Substitutions in a minibinder against a bacterial ATP-dependent zinc protease

The target sequence comes from a bacterial ATP-dependent zinc protease: MALKSPKSSAATKANRAAADSAARPPRKKKKKIIGWREWVRLPDLGIQRIKAKIDTGARTSALHAHKVAPFTKDSAAYVRFTVHPIQRQRKPEIVCVALVIDERVITHSGGRSEHRYVIRTTMKLGKSRWPVELTLTNRDQMGFRMLIGRQALRRRYLVDPGRSFVVRKKKAKKRRRRAQ

The starting binder is: QDFYYYRRLFIRILYRAGKENEDDEDYEGENYEADDEEDSYYYAESILRNIIAEAELDGISLDEAFYRYFERNGLERYYEEYLRLRRRAEELQ

Co-folded model of the target and the binder:
């Protein structure tokens, strides 16, 4: 008696299979193509443009930040940090505040420990925007302030390693905006 | 509450400053999609929240926090406009 699951489970599976066959599923959404690097927007942080590298070797995205300082307000954990979104330039310098959703201690080879904060914020790429998690790191290597990991791209994009800045380009945009 | 009454005026200054600061020379010359009007106001609102948070965390006036923002981003000319707006807003209360 312990396992009526073959009957109940098999009957349930058969009913679902029949329903699925009778109801044609909608077509799968077509994944958009992105380049191995893209311009990204982080509207909740007040960052209008930041160059990001796609890093499929990492699960979680990362943002290079400094002057990272946690604080509490209204019983919620926050972090204040500073971002320089343009490589090798002191300006703009953007002071950001975000909710902390996770806090991790990372131990490196050689025994040194690093304290990292994870934030949740909105990422916009082209016309699409969705919530992502960003680990704040003090490491800025290889000319990028931001890395986009698999978690942010999953089920949304295919990455073309031979292309850059694929997502919507605006040709000759500067001259039309000068009237403003 | 008075601050919230003038919030839209401060957002408008930050919106205009952000639009004037959109120069391709600052972004390595790569093509990019320009923000629409709704997105630009969203960024300005986020910037305002960061300015307010800085003022609270550092125990400085809102004027000083706005000054820091404009100076950090090469937008110093907007500080005098901010001051004029803030003073007029106080007079209309």
């Amino acid at each position: 008696m312990a396992l009526k699951s073959p009957k109940s489970s098999a009957a349930t599976k058969a009913n679902r299979a029949a329903a699925d066959s009778a109801a044609r599923p909608p077509r799968k959404k077509k994944k958009k193509i992105i380049g191995w690097r893209e311009w990204v927007r982080l509207p909740d942080l007040g960052i209008q443009r930041i160059k990001a590298k796609i890093d499929t070797g990492a699960r979680t995205s990362a943002l290079h930040a400094h002057k990272v300082a946690p604080f509490t307000k209204d019983s919620a954990a926050y972090v204040r940090f500073t971002v320089h979104p343009i490589q090798r330039q002191r300006k703009p310098e953007i002071v950001c505040v975000a909710l902390v959703i996770d806090e991790r201690v990372i131990t490196h080879s050689g025994g040194r420990s690093e304290h990292r904060y994870v934030i949740r914020t909105t990422m916009k790429l082209g016309k699409s925007r969705w919530p992502v998690e960003l680990t704040l790191t003090n490491r800025d290597q290889m000319g990028f302030r931001m890395l986009i990991g698999r978690q942010a791209l999953r089920r949304r994009y295919l990455v073309d390693p031979g292309r850059s800045f694929v997502v919507r380009k605006k040709k000759a945009k500067k001259r039309r905006r000068r009237a403003q | 509450q008075d601050f919230y009454y003038y919030r839209r005026l401060f957002i408008r200054i930050l919106y205009r400053a952000g639009k004037e600061n959109e120069d391709d020379e600052d972004y390595e010359g790569e093509n990019y999609e320009a923000d629409d009007e709704e997105d630009s106001y969203y960024y300005a609102e986020s910037i305002l929240r960061n300015i307010i948070a800085e003022a609270e965390l550092d125990g400085i006036s809102l004027d000083e926090a706005f000054y820091r923002y404009f100076e950090r981003n090469g937008l110093e000319r907007y500080y005098e406009e901010y001051l004029r707006l803030r003073r007029r807003a106080e007079e209309l209360q």

All structures and binding outcomes here are computed rather than measured.

1. I'd call Asp26Lys+Tyr27Glu+Ala34Asp+Asn73Tyr a heavy loser for predicted binding. In the starting binder, Tyr27 lies against target Ile86 and Asn73 against target Pro92. The mutant cannot be placed reliably, so contacts cannot identify the cause. The starting design remains the parent, the best so far, from which the next mutant is made.

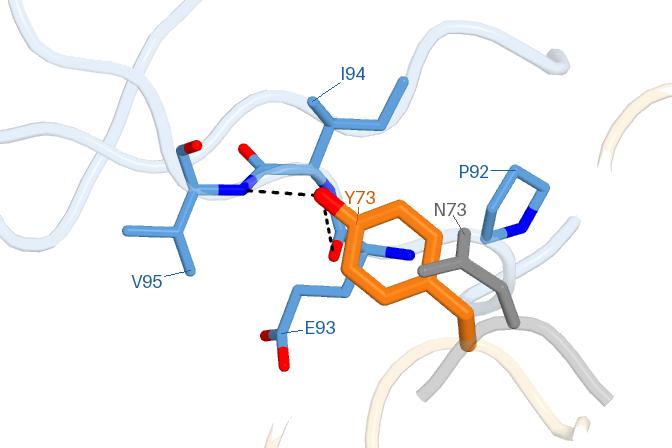
Asn73Tyr near target Pro92, Glu93 and Val95, with the old side chain gray, the new one orange and target residues blue. These views use one predicted model apiece and draw its polar contacts as dashes; only those that persist from model to model count as bonds in the text.

2. Against the parent, Lys19Glu+Asp35Ser+Asp39Tyr+Leu57Met is predicted to bind far more poorly. It removes the acids that pair binder Asp35 with target Arg41, and binder Asp39 with target Lys124 and Arg129. Lost charge pairing may contribute, but with four substitutions and an uncertain placement, none can be singled out.

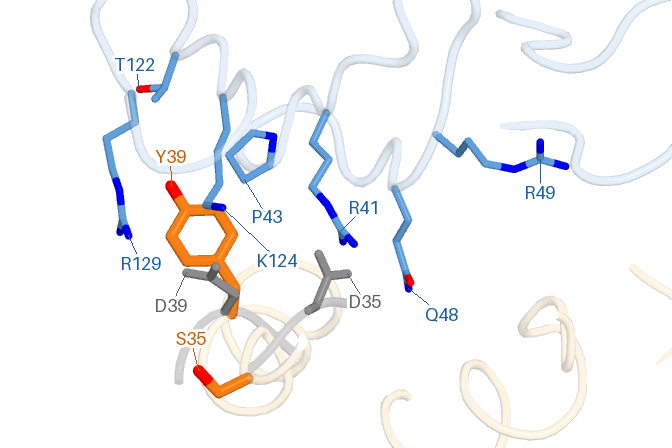
Asp39Tyr and Asp35Ser near target Arg41, Lys124 and Arg129.

3. Mutant Glu22Gln+Tyr27Phe+Glu30Ile+Tyr32Thr, modelled against the target, shows a loss in affinity. The parent's Tyr32 rests against target Trp39 and Arg49, and its Glu30 against target Phe165. Threonine may be too small to replace the aromatic ring, though there is no dependable model of the mutant complex to check.

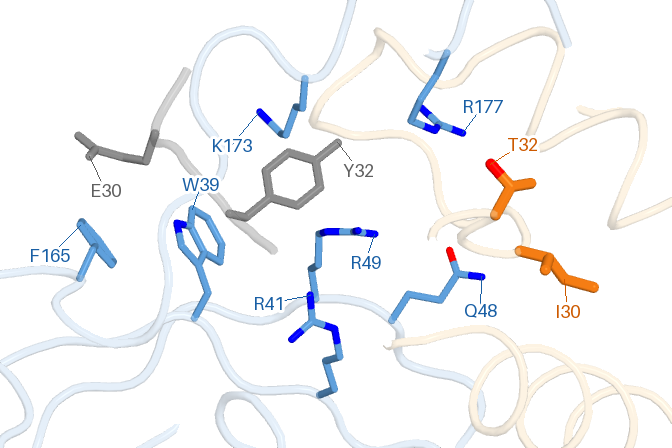
Tyr32Thr and Glu30Ile, laid onto the parent's pose, near target Trp39, Arg49 and Phe165.

4. After Arg12Asp, the binder is expected to roughly match the parent in affinity. Neither side chain at this first-helix position holds a contact with the target, which probably explains why charge reversal is tolerated. The parent is kept.

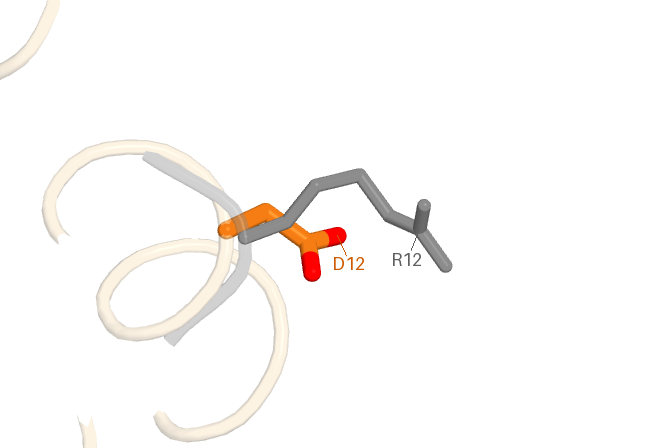
Arg12Asp, with no target residue close enough to draw.

5. I'd call Glu25Lys+Asp35Leu a winner for predicted binding. Binder position 35 trades a salt bridge with target Arg41 for packing against Arg41 and Gln48, while binder Lys25 only grazes the target loop around Gln89. Arginine and glutamine have hydrocarbon stems that may suit leucine, but the two substitutions cannot be separated. Both are carried forward.

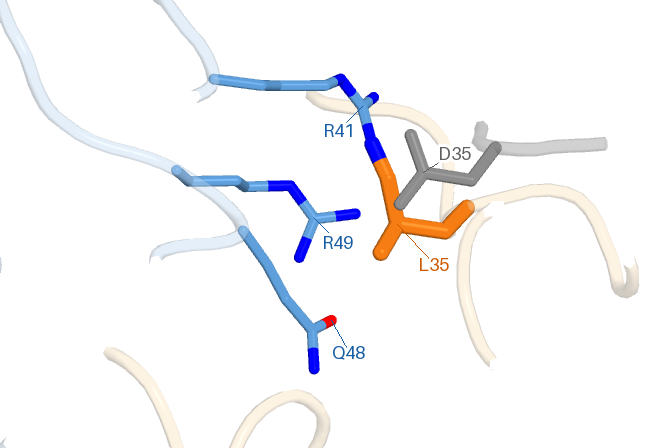
Asp35Leu near target Arg41, Gln48 and Arg49.

6. Against this new parent, Glu54Asn is predicted to make a better binder. The glutamate, in the binder's second helix, only brushes target Arg80. Asparagine hydrogen-bonds to that arginine and to the backbone of target Val95, and also nestles against the valine. A shorter, neutral amide seems to fit better than an acid, despite the nearby positive charge. Asn54 is kept.

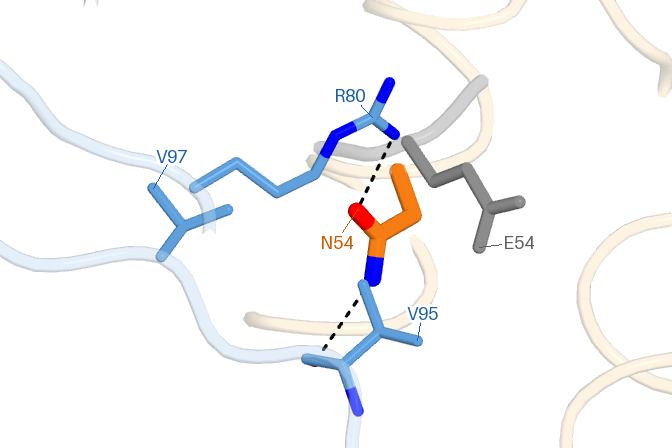
Glu54Asn near target Arg80, Val95 and Val97.

7. Mutant Glu33Pro, modelled against the target, gains affinity. In the binder's long loop, Glu33 makes a backbone hydrogen bond to target Arg41, whereas proline sits against target Trp39, Arg49 and Arg168. Binder Asp26 also gains contact with target Trp39 and a salt bridge to Lys51. The ring plausibly supplies a compact surface while restricting the loop's shape. This becomes the parent.

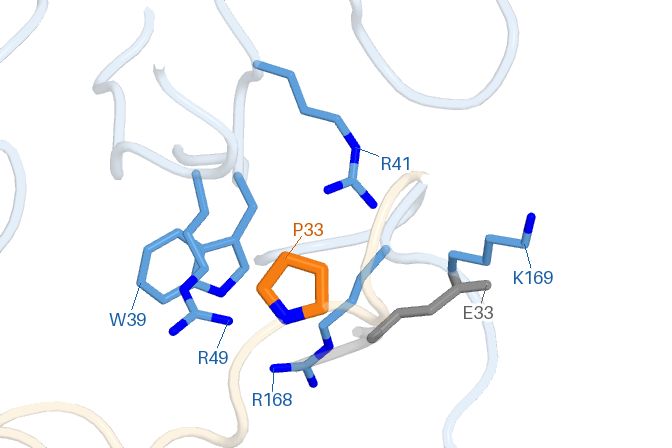
Glu33Pro, with the old binder laid onto the new pose, near target Trp39, Arg49 and Arg168.

8. After Asp39Glu, the binder is expected to lose affinity relative to the parent. The loop aspartate pairs with both target Lys124 and Arg129, but glutamate keeps only Lys124, and the binder shifts. Since the charge is unchanged, the extra methylene probably spoils the geometry. Asp39 stays.

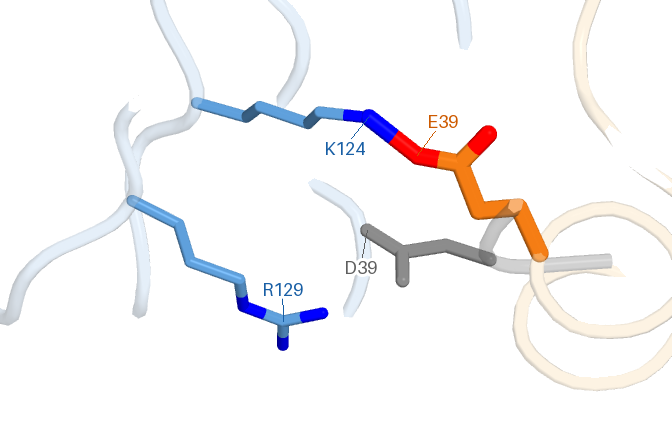
Asp39Glu near target Lys124 and Arg129.

9. I'd call Glu28Ile a loser for predicted binding, by a wide margin. Binder Glu28 forms salt bridges with target Arg37 and Lys51, while isoleucine finds no lasting partner. The binder moves, and its Asp26 and Tyr27 lose contacts too, suggesting that the acid anchors this stretch of loop.

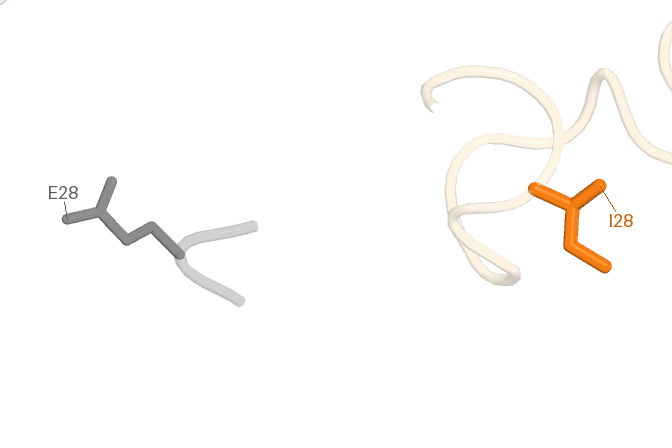
Glu28Ile, with the old binder laid onto the new pose and no target residue within drawing range.

10. Against the parent, Arg16Asp+Asp39Glu is predicted to make a poorer binder. Binder position 16 has no stable target contact before or after, and Glu39 again reaches target Lys124 but not Arg129. The result agrees with that of Asp39Glu alone.

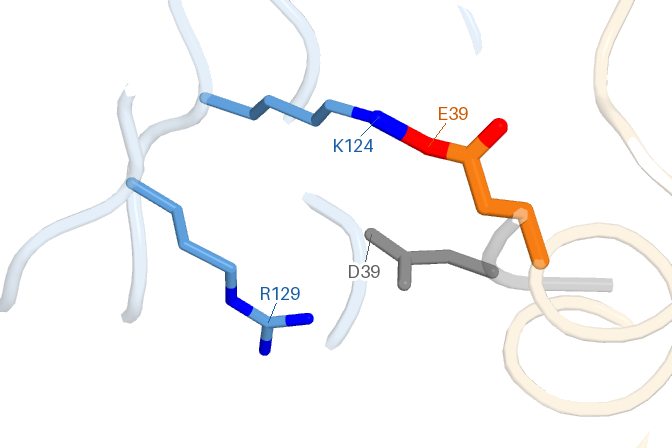
Asp39Glu beside target Lys124 and Arg129.

11. Mutant Arg12Asp+Ser40Leu+Leu57Ile+Ala89Phe, modelled against the target, shows a gain in affinity. Of these binder positions, only 57 consistently touches the target, meeting its Phe71 and Arg80 as either leucine or isoleucine. Elsewhere, binder Asn31 gains a backbone hydrogen bond to target Trp39, while other bonds disappear. The contacts offer no clear explanation. All four substitutions pass into the parent.

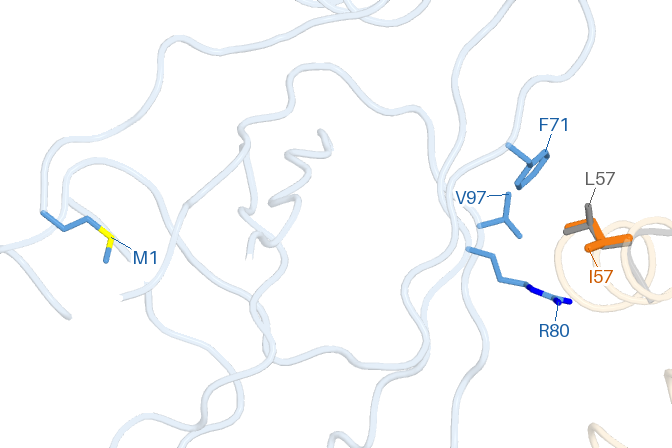
Leu57Ile near target Phe71, Arg80 and Val97.

12. After Asp36Ser+Asn50Gln, the binder is expected to fall far below the parent in affinity. Binder Asp36 forms salt bridges with target Arg41 and Lys124, and serine loses both. Gln50, in the second helix, adds contacts with target Leu45 and Cys96. The missing acid is thus the likelier cause, although neither substitution is tested alone.

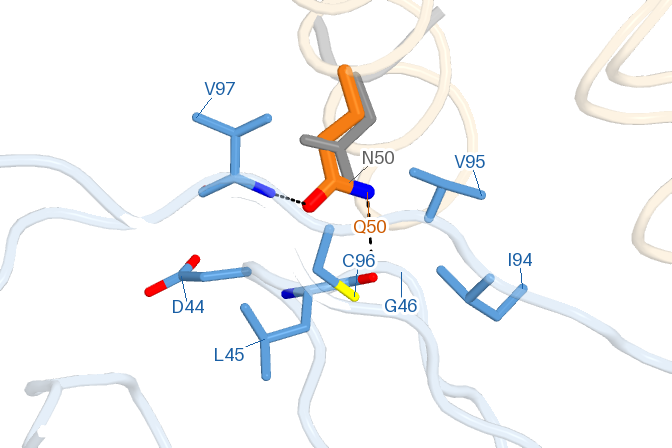
Asn50Gln near target Leu45, Cys96 and Val97.

13. I'd call Leu14Ile+Asp26Ala+Glu38Gly+Glu76Leu a loser for predicted binding. Binder Asp26, Glu38 and Glu76 pair with target Lys51, Lys124 and Lys91 respectively, and their replacements hold no contact. Stripping acids from a binder that faces lysines is a plausible cause, though each one's share is unknown.

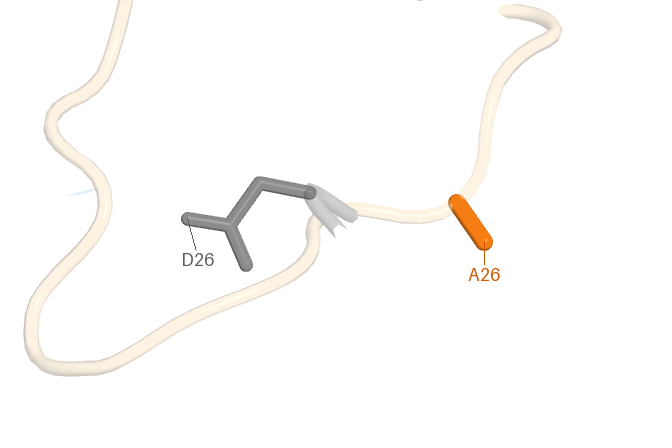
Asp26Ala, with the old binder laid onto the new pose and no target residue near enough to show.

14. Against the parent, Pro33Glu+Asp36Ser+Ile57Leu+Leu85Ala is predicted to make a much poorer binder. It gives up the proline's packing around target Trp39 and the aspartate's bridges to target Arg41 and Lys124, and it sits differently. Binder position 57 keeps its partners and 85 has none, so suspicion falls on the loop substitutions.

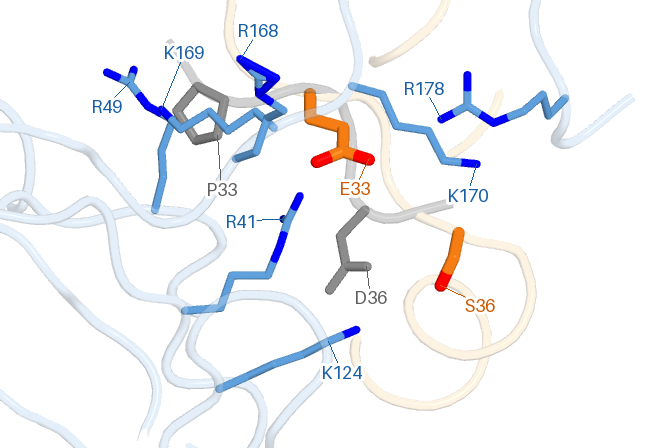
Pro33Glu and Asp36Ser near target Arg41, Arg49, Lys124 and Arg168.

15. Mutant Gly74Asp, modelled against the target, shows essentially no change in affinity. The binder's loop glycine only skims target Lys91, and aspartate adds a salt bridge to it. Binder Glu71 and Glu76 already pair with that lysine, so another acid may have little to offer. It is not kept.

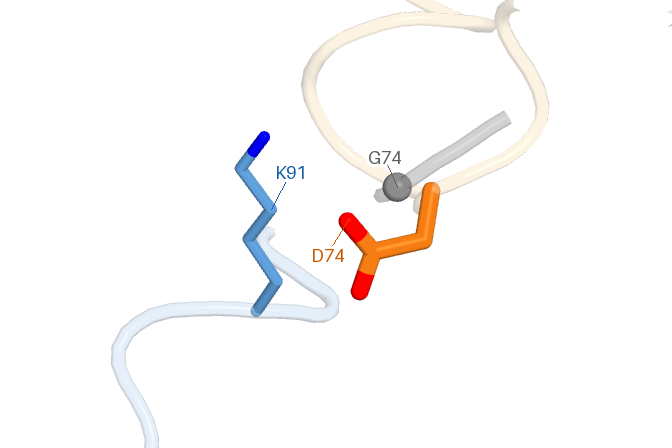
Gly74Asp beside target Lys91.

16. After Asn54Leu+Glu71Leu, the binder is expected to stay about level with the parent. Leu54 replaces the hydrogen bond to target Arg80 with packing against Arg80, Val95 and Val97. Leu71 loses the salt bridge to target Lys91 but retains the backbone hydrogen bond. Added packing may offset the lost polar contacts. The parent stands.

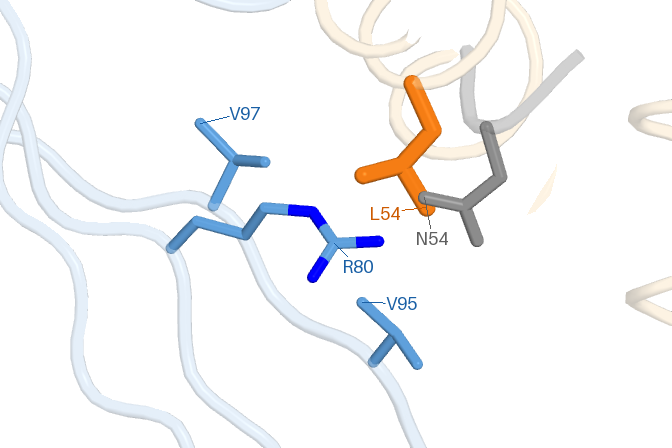
Asn54Leu near target Arg80, Val95 and Val97.

17. I'd call Ala34Glu neutral for predicted binding. Either residue hydrogen-bonds through its backbone to target Arg41, and a contact simply moves from target Lys171 to Lys170. The main chain seems to do the work at this loop position, and alanine is retained.

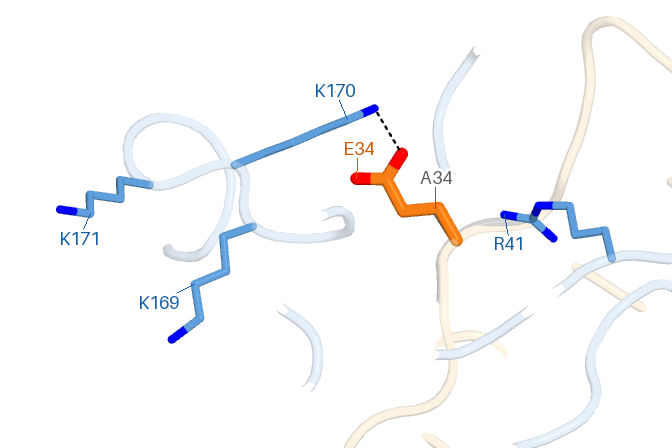
Ala34Glu near target Arg41, Lys170 and Lys171.

18. Against the parent, Pro33Ala is predicted to bind far more weakly. Proline touches target Trp39, Arg41, Arg49 and Arg168, and alanine holds none of them. The binder shifts, and its Asp26 and Tyr27 lose contacts as well. Since glutamate is also poorer here, the ring's shape and rigidity probably matter, beyond its being nonpolar.

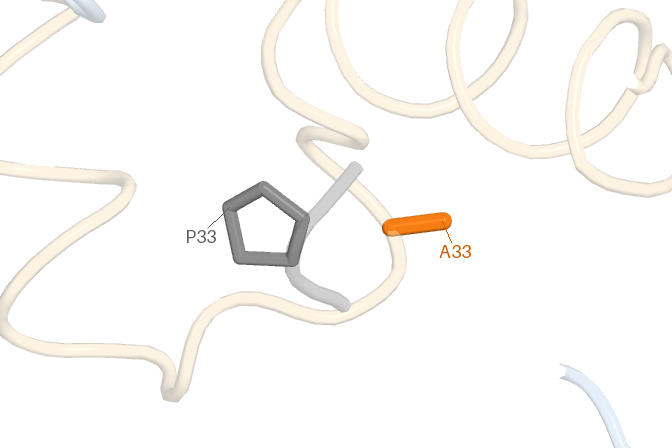
Pro33Ala, with the old binder laid onto the new pose and no target residue close enough to draw.

The best design overall is mutant 11, which is predicted to bind far better than the start. It carries Arg12Asp+Glu25Lys+Glu33Pro+Asp35Leu+Ser40Leu+Glu54Asn+Leu57Ile+Ala89Phe.

Its sequence is: QDFYYYRRLFIDILYRAGKENEDDKDYEGENYPALDEEDLYYYAESILRNIIANAEIDGISLDEAFYRYFERNGLERYYEEYLRLRRRFEELQ

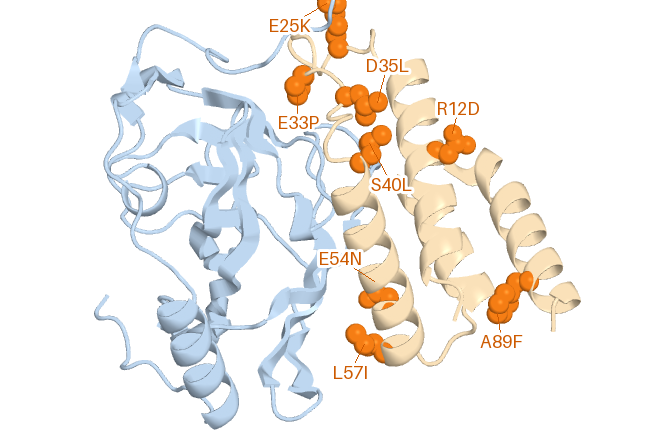
The final complex, with the target pale blue, the binder pale orange and side chains that differ from the start as orange spheres.

The predictions favor a binder that lays an acidic, well-shaped loop across this target's basic surface. Single substitutions give the firmest support to proline at binder position 33, against target Trp39 and nearby arginines; glutamate at 28, pairing with target Arg37 and Lys51; and aspartate at 39, reaching target Lys124 and Arg129. Combined mutants suggest keeping the binder's acids at 26, 36 and 38 and its aromatic ring at 32.

Along the binder's second helix, the predictions favor an uncharged residue at 54, beside target Arg80 and Val95. Asparagine improves on glutamate there, and leucine appears tolerated. A branched hydrophobic residue at binder position 57 maintains contact with target Phe71.

The predictions disfavor replacing the proline, lengthening Asp39, or removing loop acids that bridge neighbouring basic residues. Negative charge alone is not enough, however. The best design gives up acids at 25, 33, 35 and 54, and adding one at 34 or 74 brings no predicted gain, so each acid seems to need both a suitable partner and the geometry to reach it.